# Mutating an antibody Fv against a clostridial DUF3006 protein

The target is a DUF3006 domain-containing protein from Clostridia. The site is a patch of beta strands with adjoining loops and a short helical segment, and the binder is an antibody Fv made of heavy and light variable domains.

Target sequence: MICIVDRIEETTAVCQREDRSVFTLPLSCLPQGVKEGDVLREENGVFKTDPDETSERRKRIRQKMKNLFSLAPVFLS

Starting Fv: VH: EVQLQQSGAELVKPGASVKLSCTASGFTYTDIYVHWVKQRPEQGLEWIGRIRLENGGTKYDPKFQGKATITADTSSNSAYLQLSSLTSEDTAVYYCSRTVRFPAREYWGQGTLVTVSA VL: DIQMTQSPSSLSASLGGKVTITCKASQDINKTLAWYQHKPGKGPRLLIHYASMLQPGIPSRFSGSGSGRDYSFSISNLEPEDIATYYCLQTLNLRTFGGGTKLEIK

All structures and effects on binding are computed, and none has been tested by experiment. Residues are numbered sequentially along each chain, not by an antibody scheme. Each variant is made from, and compared with, the best design so far, called the incumbent.

## Variant 1: light p.Tyr50Val

Light p.Tyr50Val, in CDR-L2, is predicted to weaken binding. The tyrosine lies against target Thr24, Leu25 and Pro26 and hydrogen-bonds to the Thr24 backbone. Valine cannot be placed reliably, so we can only infer that it is too small to cover this stretch. Tyrosine stays.

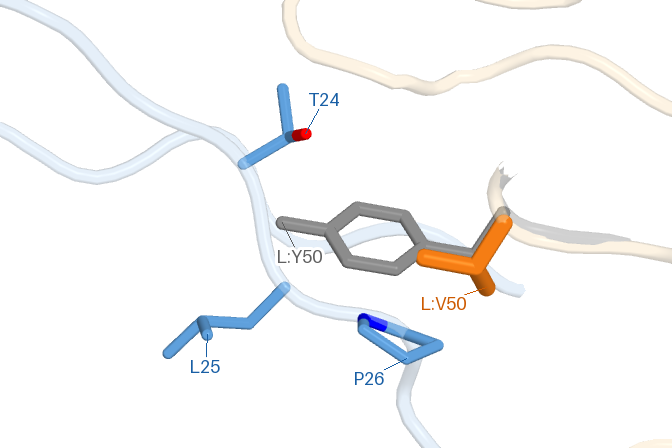
Light p.Tyr50Val overlaid on the incumbent's pose, with the old side chain gray, the new one orange, and target Thr24, Leu25 and Pro26 blue. In every panel, a dashed line is a polar contact in that particular model; a bond that most other predictions lack is treated as absent in the text.

## Variant 2: heavy p.Phe102His

In CDR-H3, heavy p.Phe102His ranks about level with the incumbent. Phenylalanine rests on target Leu27, Gln32 and Gly33, whereas histidine only grazes Leu27. Elsewhere, heavy Thr99 gains a hydrogen bond to target Glu10, while the light chain loses contacts with target Ser28 and Cys29. These changes may offset one another, and the mutation is not kept.

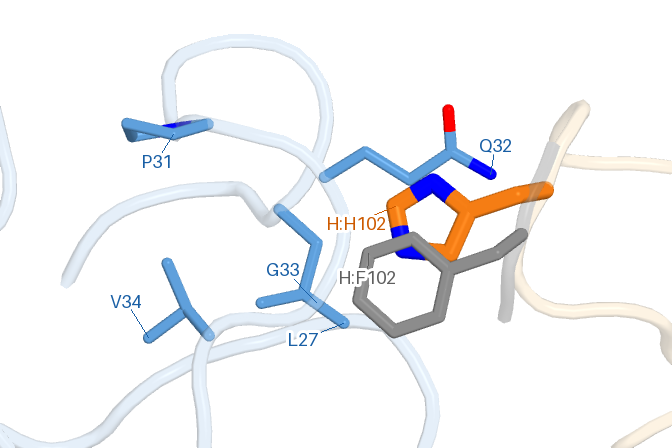
Heavy p.Phe102His near target Leu27, Gln32 and Gly33.

## Variant 3: light p.Tyr50Trp

Light p.Tyr50Trp is predicted to be tolerated, with no gain. Tryptophan covers target Thr24 to Pro26 without tyrosine's backbone hydrogen bond, and heavy Thr99 again gains a bond to target Glu10. A broad aromatic face may therefore matter more here than the hydroxyl. The incumbent stands.

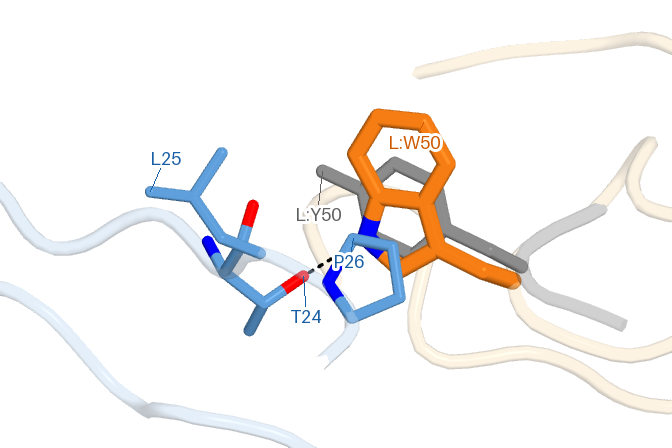
Light p.Tyr50Trp beside target Thr24, Leu25 and Pro26.

## Variant 4: light p.Asn30Leu

With light p.Asn30Leu, in CDR-L1, the modelled interaction gets stronger. Both residues touch target Thr24 and hydrogen-bond to it through their own backbone, and the bond from light His49 to target Ser28 is lost. The contacts do not explain the gain, although a nonpolar side chain may be easier to bury against this strand. This variant becomes the incumbent.

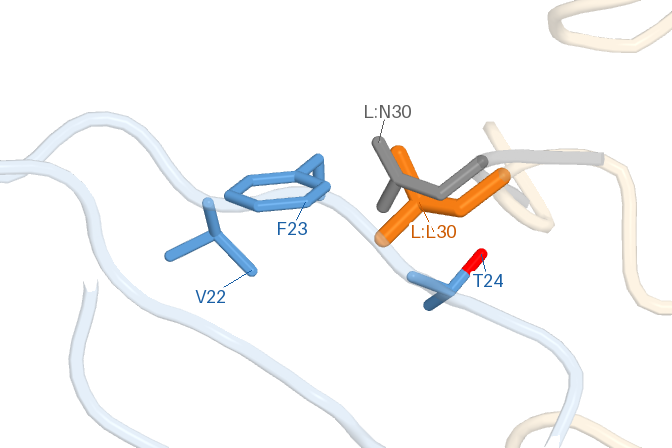
Light p.Asn30Leu beside target Val22, Phe23 and Thr24.

## Variant 5: heavy p.Arg101Pro

Heavy p.Arg101Pro, in CDR-H3, is expected to enhance affinity. Arginine reaches target Ile8, Glu10 and Leu27 and bonds to the Glu10 backbone; proline simply sits against Glu10. Heavy Phe102 loses target Gly33, but light Leu30 now meets target Val22, and the backbone of light Leu92 bonds to target Arg7. The benefit may come from letting the wider interface settle differently. Proline is carried forward.

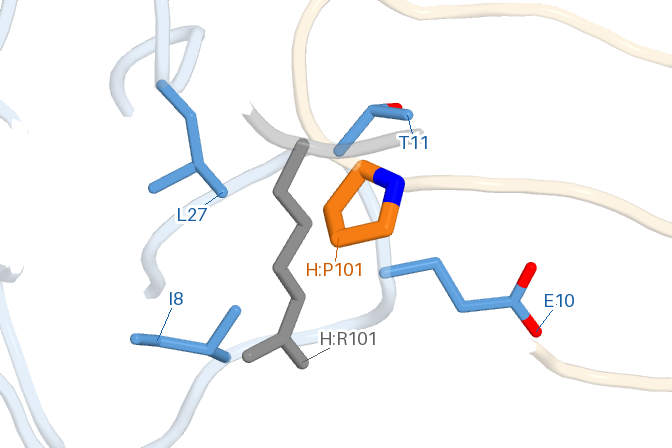
Heavy p.Arg101Pro with target Ile8, Glu10, Thr11 and Leu27.

## Variant 6: heavy p.Pro101Gln

Heavy p.Pro101Gln leaves predicted binding essentially unchanged. Glutamine keeps the contact with target Glu10, restores the bond to its backbone and reaches target Leu27. Since two such different residues perform alike, the previous gain plausibly owes more to removing the long, charged arginine than to proline's rigidity. Proline remains.

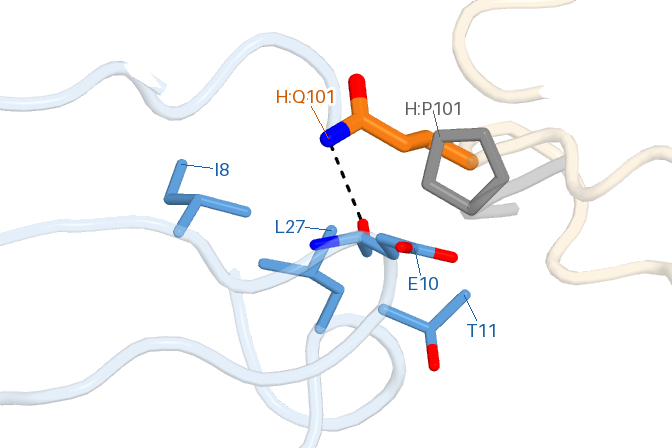
Heavy p.Pro101Gln with target Ile8, Glu10, Thr11 and Leu27.

## Variant 7: light p.Arg95His

Light p.Arg95His, in CDR-L3, ranks far worse. Arginine forms a salt bridge with target Glu10, while histidine's placement is uncertain. Shorter and mostly uncharged at neutral pH, histidine is probably a poor partner for that carboxylate. Arginine is retained.

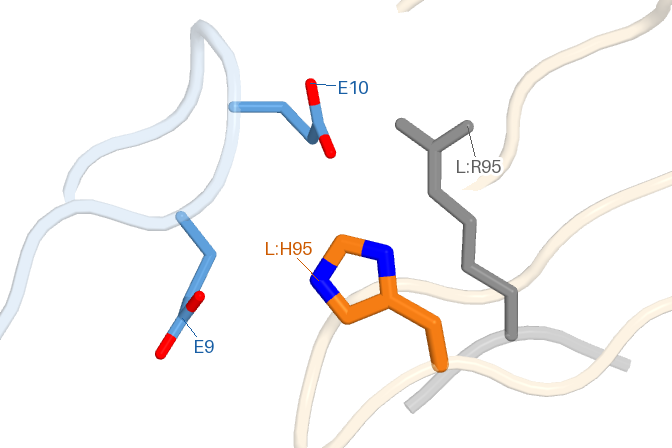
Light p.Arg95His near target Glu9 and Glu10.

## Variant 8: light p.Arg95Lys

Light p.Arg95Lys is expected to reduce affinity. Lysine preserves the salt bridge, yet heavy Thr99 loses the hydrogen bond it makes to target Glu10 in the incumbent, and heavy Pro101 no longer touches that residue. Charge alone seems insufficient: arginine's flat guanidinium group may hold the glutamate where its other partners can reach it. The mutation is dropped.

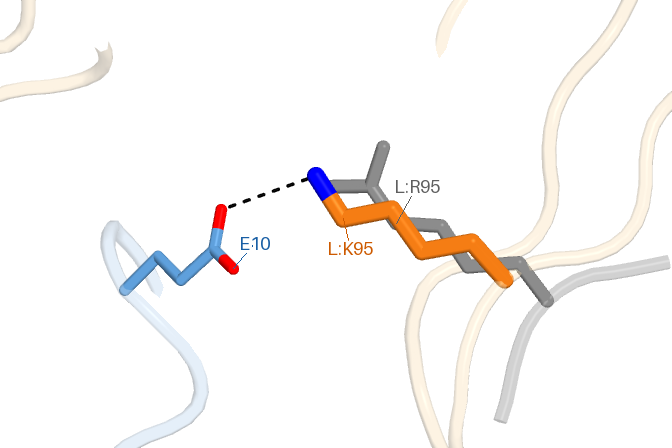
Light p.Arg95Lys beside target Glu10.

## Variant 9: heavy p.Thr99Arg

Heavy p.Thr99Arg, in CDR-H3, is predicted to be severely damaging. Threonine hydrogen-bonds to target Glu10, and no dependable placement emerges for arginine. A positive charge near a glutamate can look attractive, but this side chain probably crowds a space already lined by other binder residues. Threonine stays.

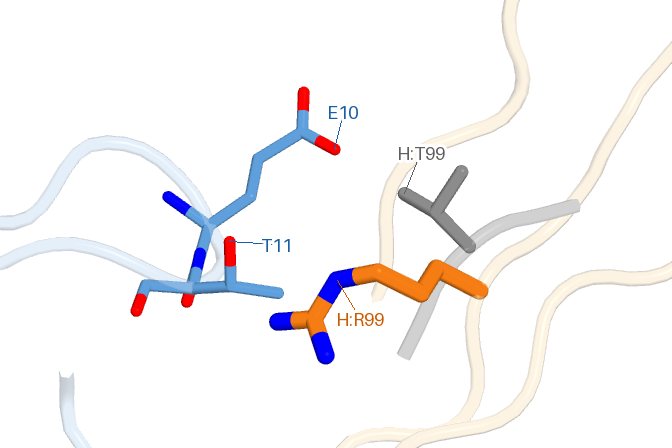
Heavy p.Thr99Arg overlaid on the incumbent's pose, with target Glu10 and Thr11.

## Variant 10: light p.Leu92Ala

The modelled interaction gets much weaker with light p.Leu92Ala, in CDR-L3. Leucine's backbone bonds to target Arg7, whereas alanine has no lasting target contact. Heavy Pro101 also parts from target Glu10, and light Leu30 from target Val22. Alanine has the same backbone atoms, so leucine's bulk presumably supports the loop shape that presents them. The incumbent is unchanged.

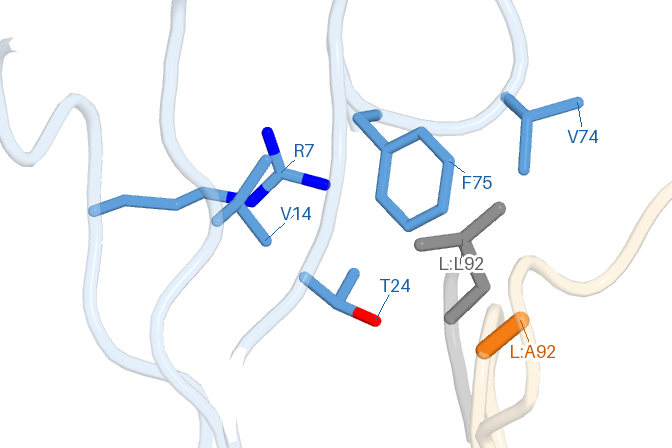
Light p.Leu92Ala with target residues including Arg7, Val14 and Thr24.

## Variant 11: heavy p.Tyr33Phe

Heavy p.Tyr33Phe, in CDR-H1, is predicted to weaken binding greatly. Either ring lies against target Glu10, but without the hydroxyl, heavy Thr99 and Pro101 lose their contacts with that glutamate. The hydroxyl may organize its surroundings, although it shows no direct hydrogen bond to the target. Tyrosine is kept.

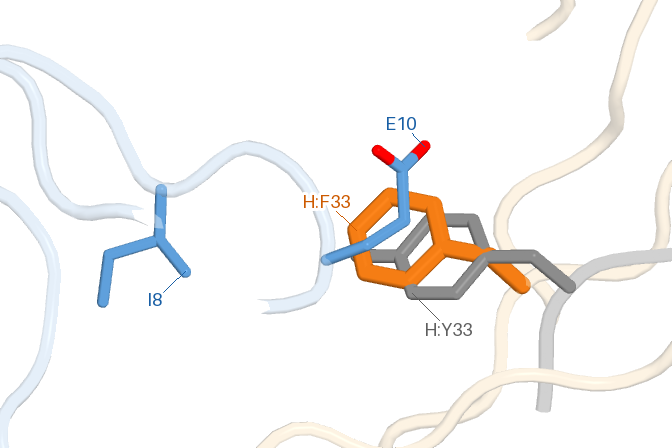
Heavy p.Tyr33Phe near target Ile8 and Glu10.

## Variant 12: heavy p.Phe102Lys

Heavy p.Phe102Lys is predicted to be advantageous. In the current incumbent, phenylalanine touches only target Gln32. Lysine instead lies along target Leu27 and hydrogen-bonds to the backbone of target Leu27 and Leu30. Its flexible chain and terminal amine likely reach carbonyl oxygens that phenylalanine cannot bond to and that the shorter histidine does not engage. This variant is the new incumbent.

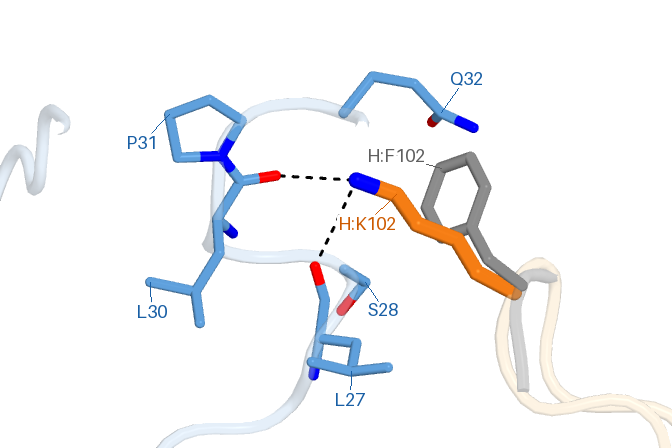
Heavy p.Phe102Lys with target Leu27, Ser28, Leu30, Pro31 and Gln32.

## Variant 13: light p.Tyr50Leu

Light p.Tyr50Leu is expected to reduce affinity sharply. Tyrosine now bonds to both the backbone and side chain of target Thr24 while covering Thr24 to Pro26; leucine retains only Pro26. Heavy Pro101 shifts from target Glu10 to Thr11, light Thr32 loses target Thr12, and heavy Lys102 picks up target Ser28. Alongside valine and tryptophan, this suggests that hydrophobicity cannot substitute for an aromatic ring here. Tyrosine remains.

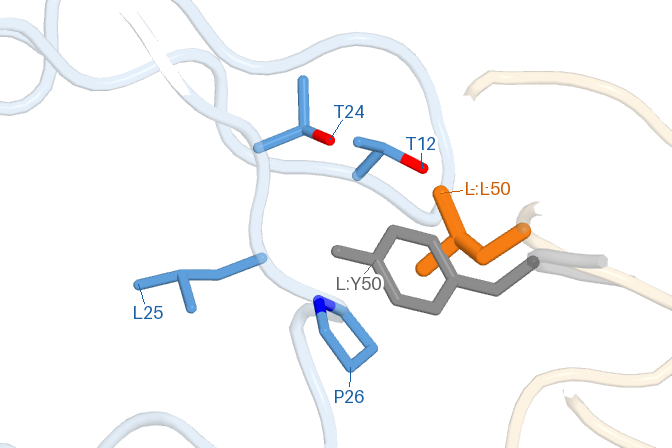
Light p.Tyr50Leu with target Thr12, Thr24, Leu25 and Pro26.

## Variant 14: light p.Gln27His

Light p.Gln27His, in CDR-L1, ranks about the same as the incumbent. Neither residue makes a persistent contact with the target, which probably explains the indifference. The mutation is not adopted.

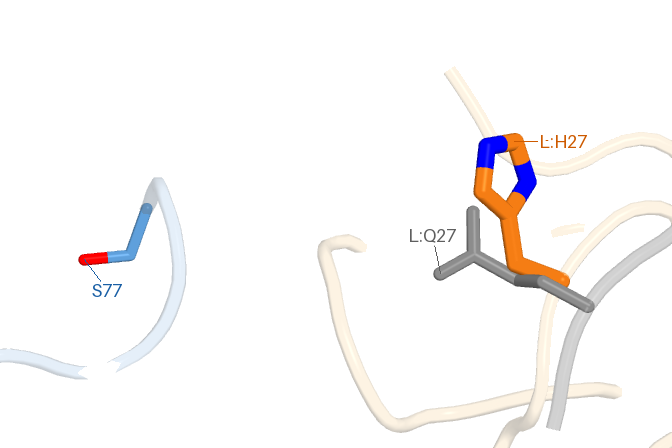
Light p.Gln27His with target Ser77.

## Variant 15: heavy p.Thr99Ser

Heavy p.Thr99Ser is predicted to be neutral. Serine keeps the hydrogen bond to target Glu10, so threonine's methyl group appears dispensable. Given the arginine result, the position seems to call for a small side chain bearing a hydroxyl. The incumbent keeps threonine.

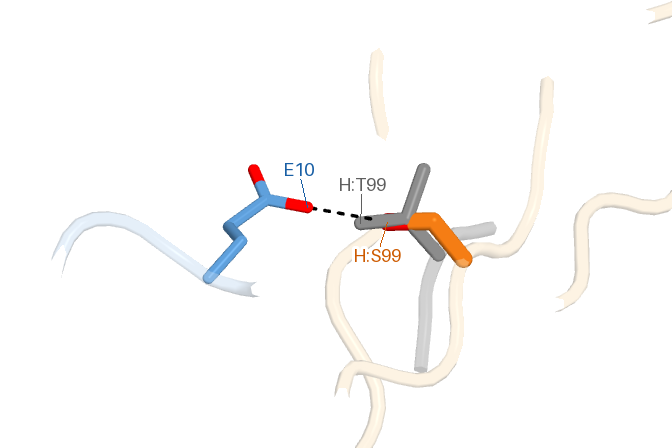
Heavy p.Thr99Ser beside target Glu10.

## Variant 16: light p.Leu30Ser

Light p.Leu30Ser ranks worse. Leucine by now spans target Val22, Phe23 and Thr24. Serine keeps the bond from its own backbone to Thr24 and adds hydrogen bonds to that residue, but gives up Val22 and Phe23. New hydrogen bonds must compete with water, and here they apparently fail to repay the lost nonpolar contact. Leucine stays.

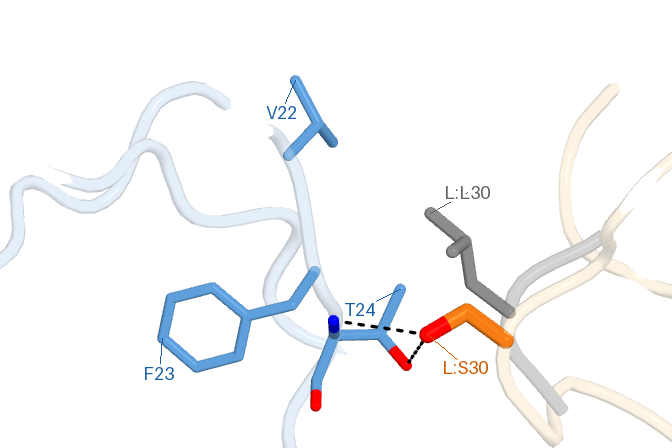
Light p.Leu30Ser beside target Val22, Phe23 and Thr24.

## The resulting design

The best design is variant 12, which combines light p.Asn30Leu, heavy p.Arg101Pro and heavy p.Phe102Lys. It ranks far better than the starting Fv, and its interface is predicted with moderate confidence.

Final Fv: VH: EVQLQQSGAELVKPGASVKLSCTASGFTYTDIYVHWVKQRPEQGLEWIGRIRLENGGTKYDPKFQGKATITADTSSNSAYLQLSSLTSEDTAVYYCSRTVPKPAREYWGQGTLVTVSA VL: DIQMTQSPSSLSASLGGKVTITCKASQDILKTLAWYQHKPGKGPRLLIHYASMLQPGIPSRFSGSGSGRDYSFSISNLEPEDIATYYCLQTLNLRTFGGGTKLEIK

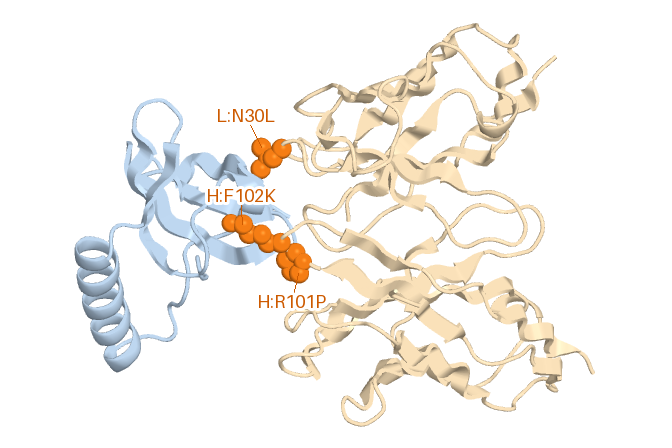
The whole final complex, with the target pale blue, the binder pale orange and the side chains that differ from the start as orange spheres.

## What this target wants from a binder

The predictions favor a closely fitted pocket around target Glu10. Light Arg95 supplies the salt bridge, heavy His35 and Thr99 give hydrogen bonds, and heavy Tyr33 and Pro101 form the walls. Serine can serve at heavy 99, and uncharged proline or glutamine at heavy 101. Nearby, heavy Lys59 pairs with target Glu9, although neither it nor heavy His35 is probed by mutation.

Along target Val22 to Pro26, the models prefer nonpolar leucine at light 30 and a large aromatic, tyrosine or tryptophan, at light 50. They also favor leucine at light 92, whose backbone meets target Arg7, and lysine at heavy 102 to reach the backbone of target Leu27 and Leu30.

The predictions argue against aliphatic residues at light 50, small polar ones at light 30, a long charged side chain at heavy 99 or 101, and truncation at light 92. Around target Glu10, even conservative changes deserve caution: lysine at light 95 and phenylalanine at heavy 33 keep their own contacts, yet their neighbors lose theirs and predicted binding weakens.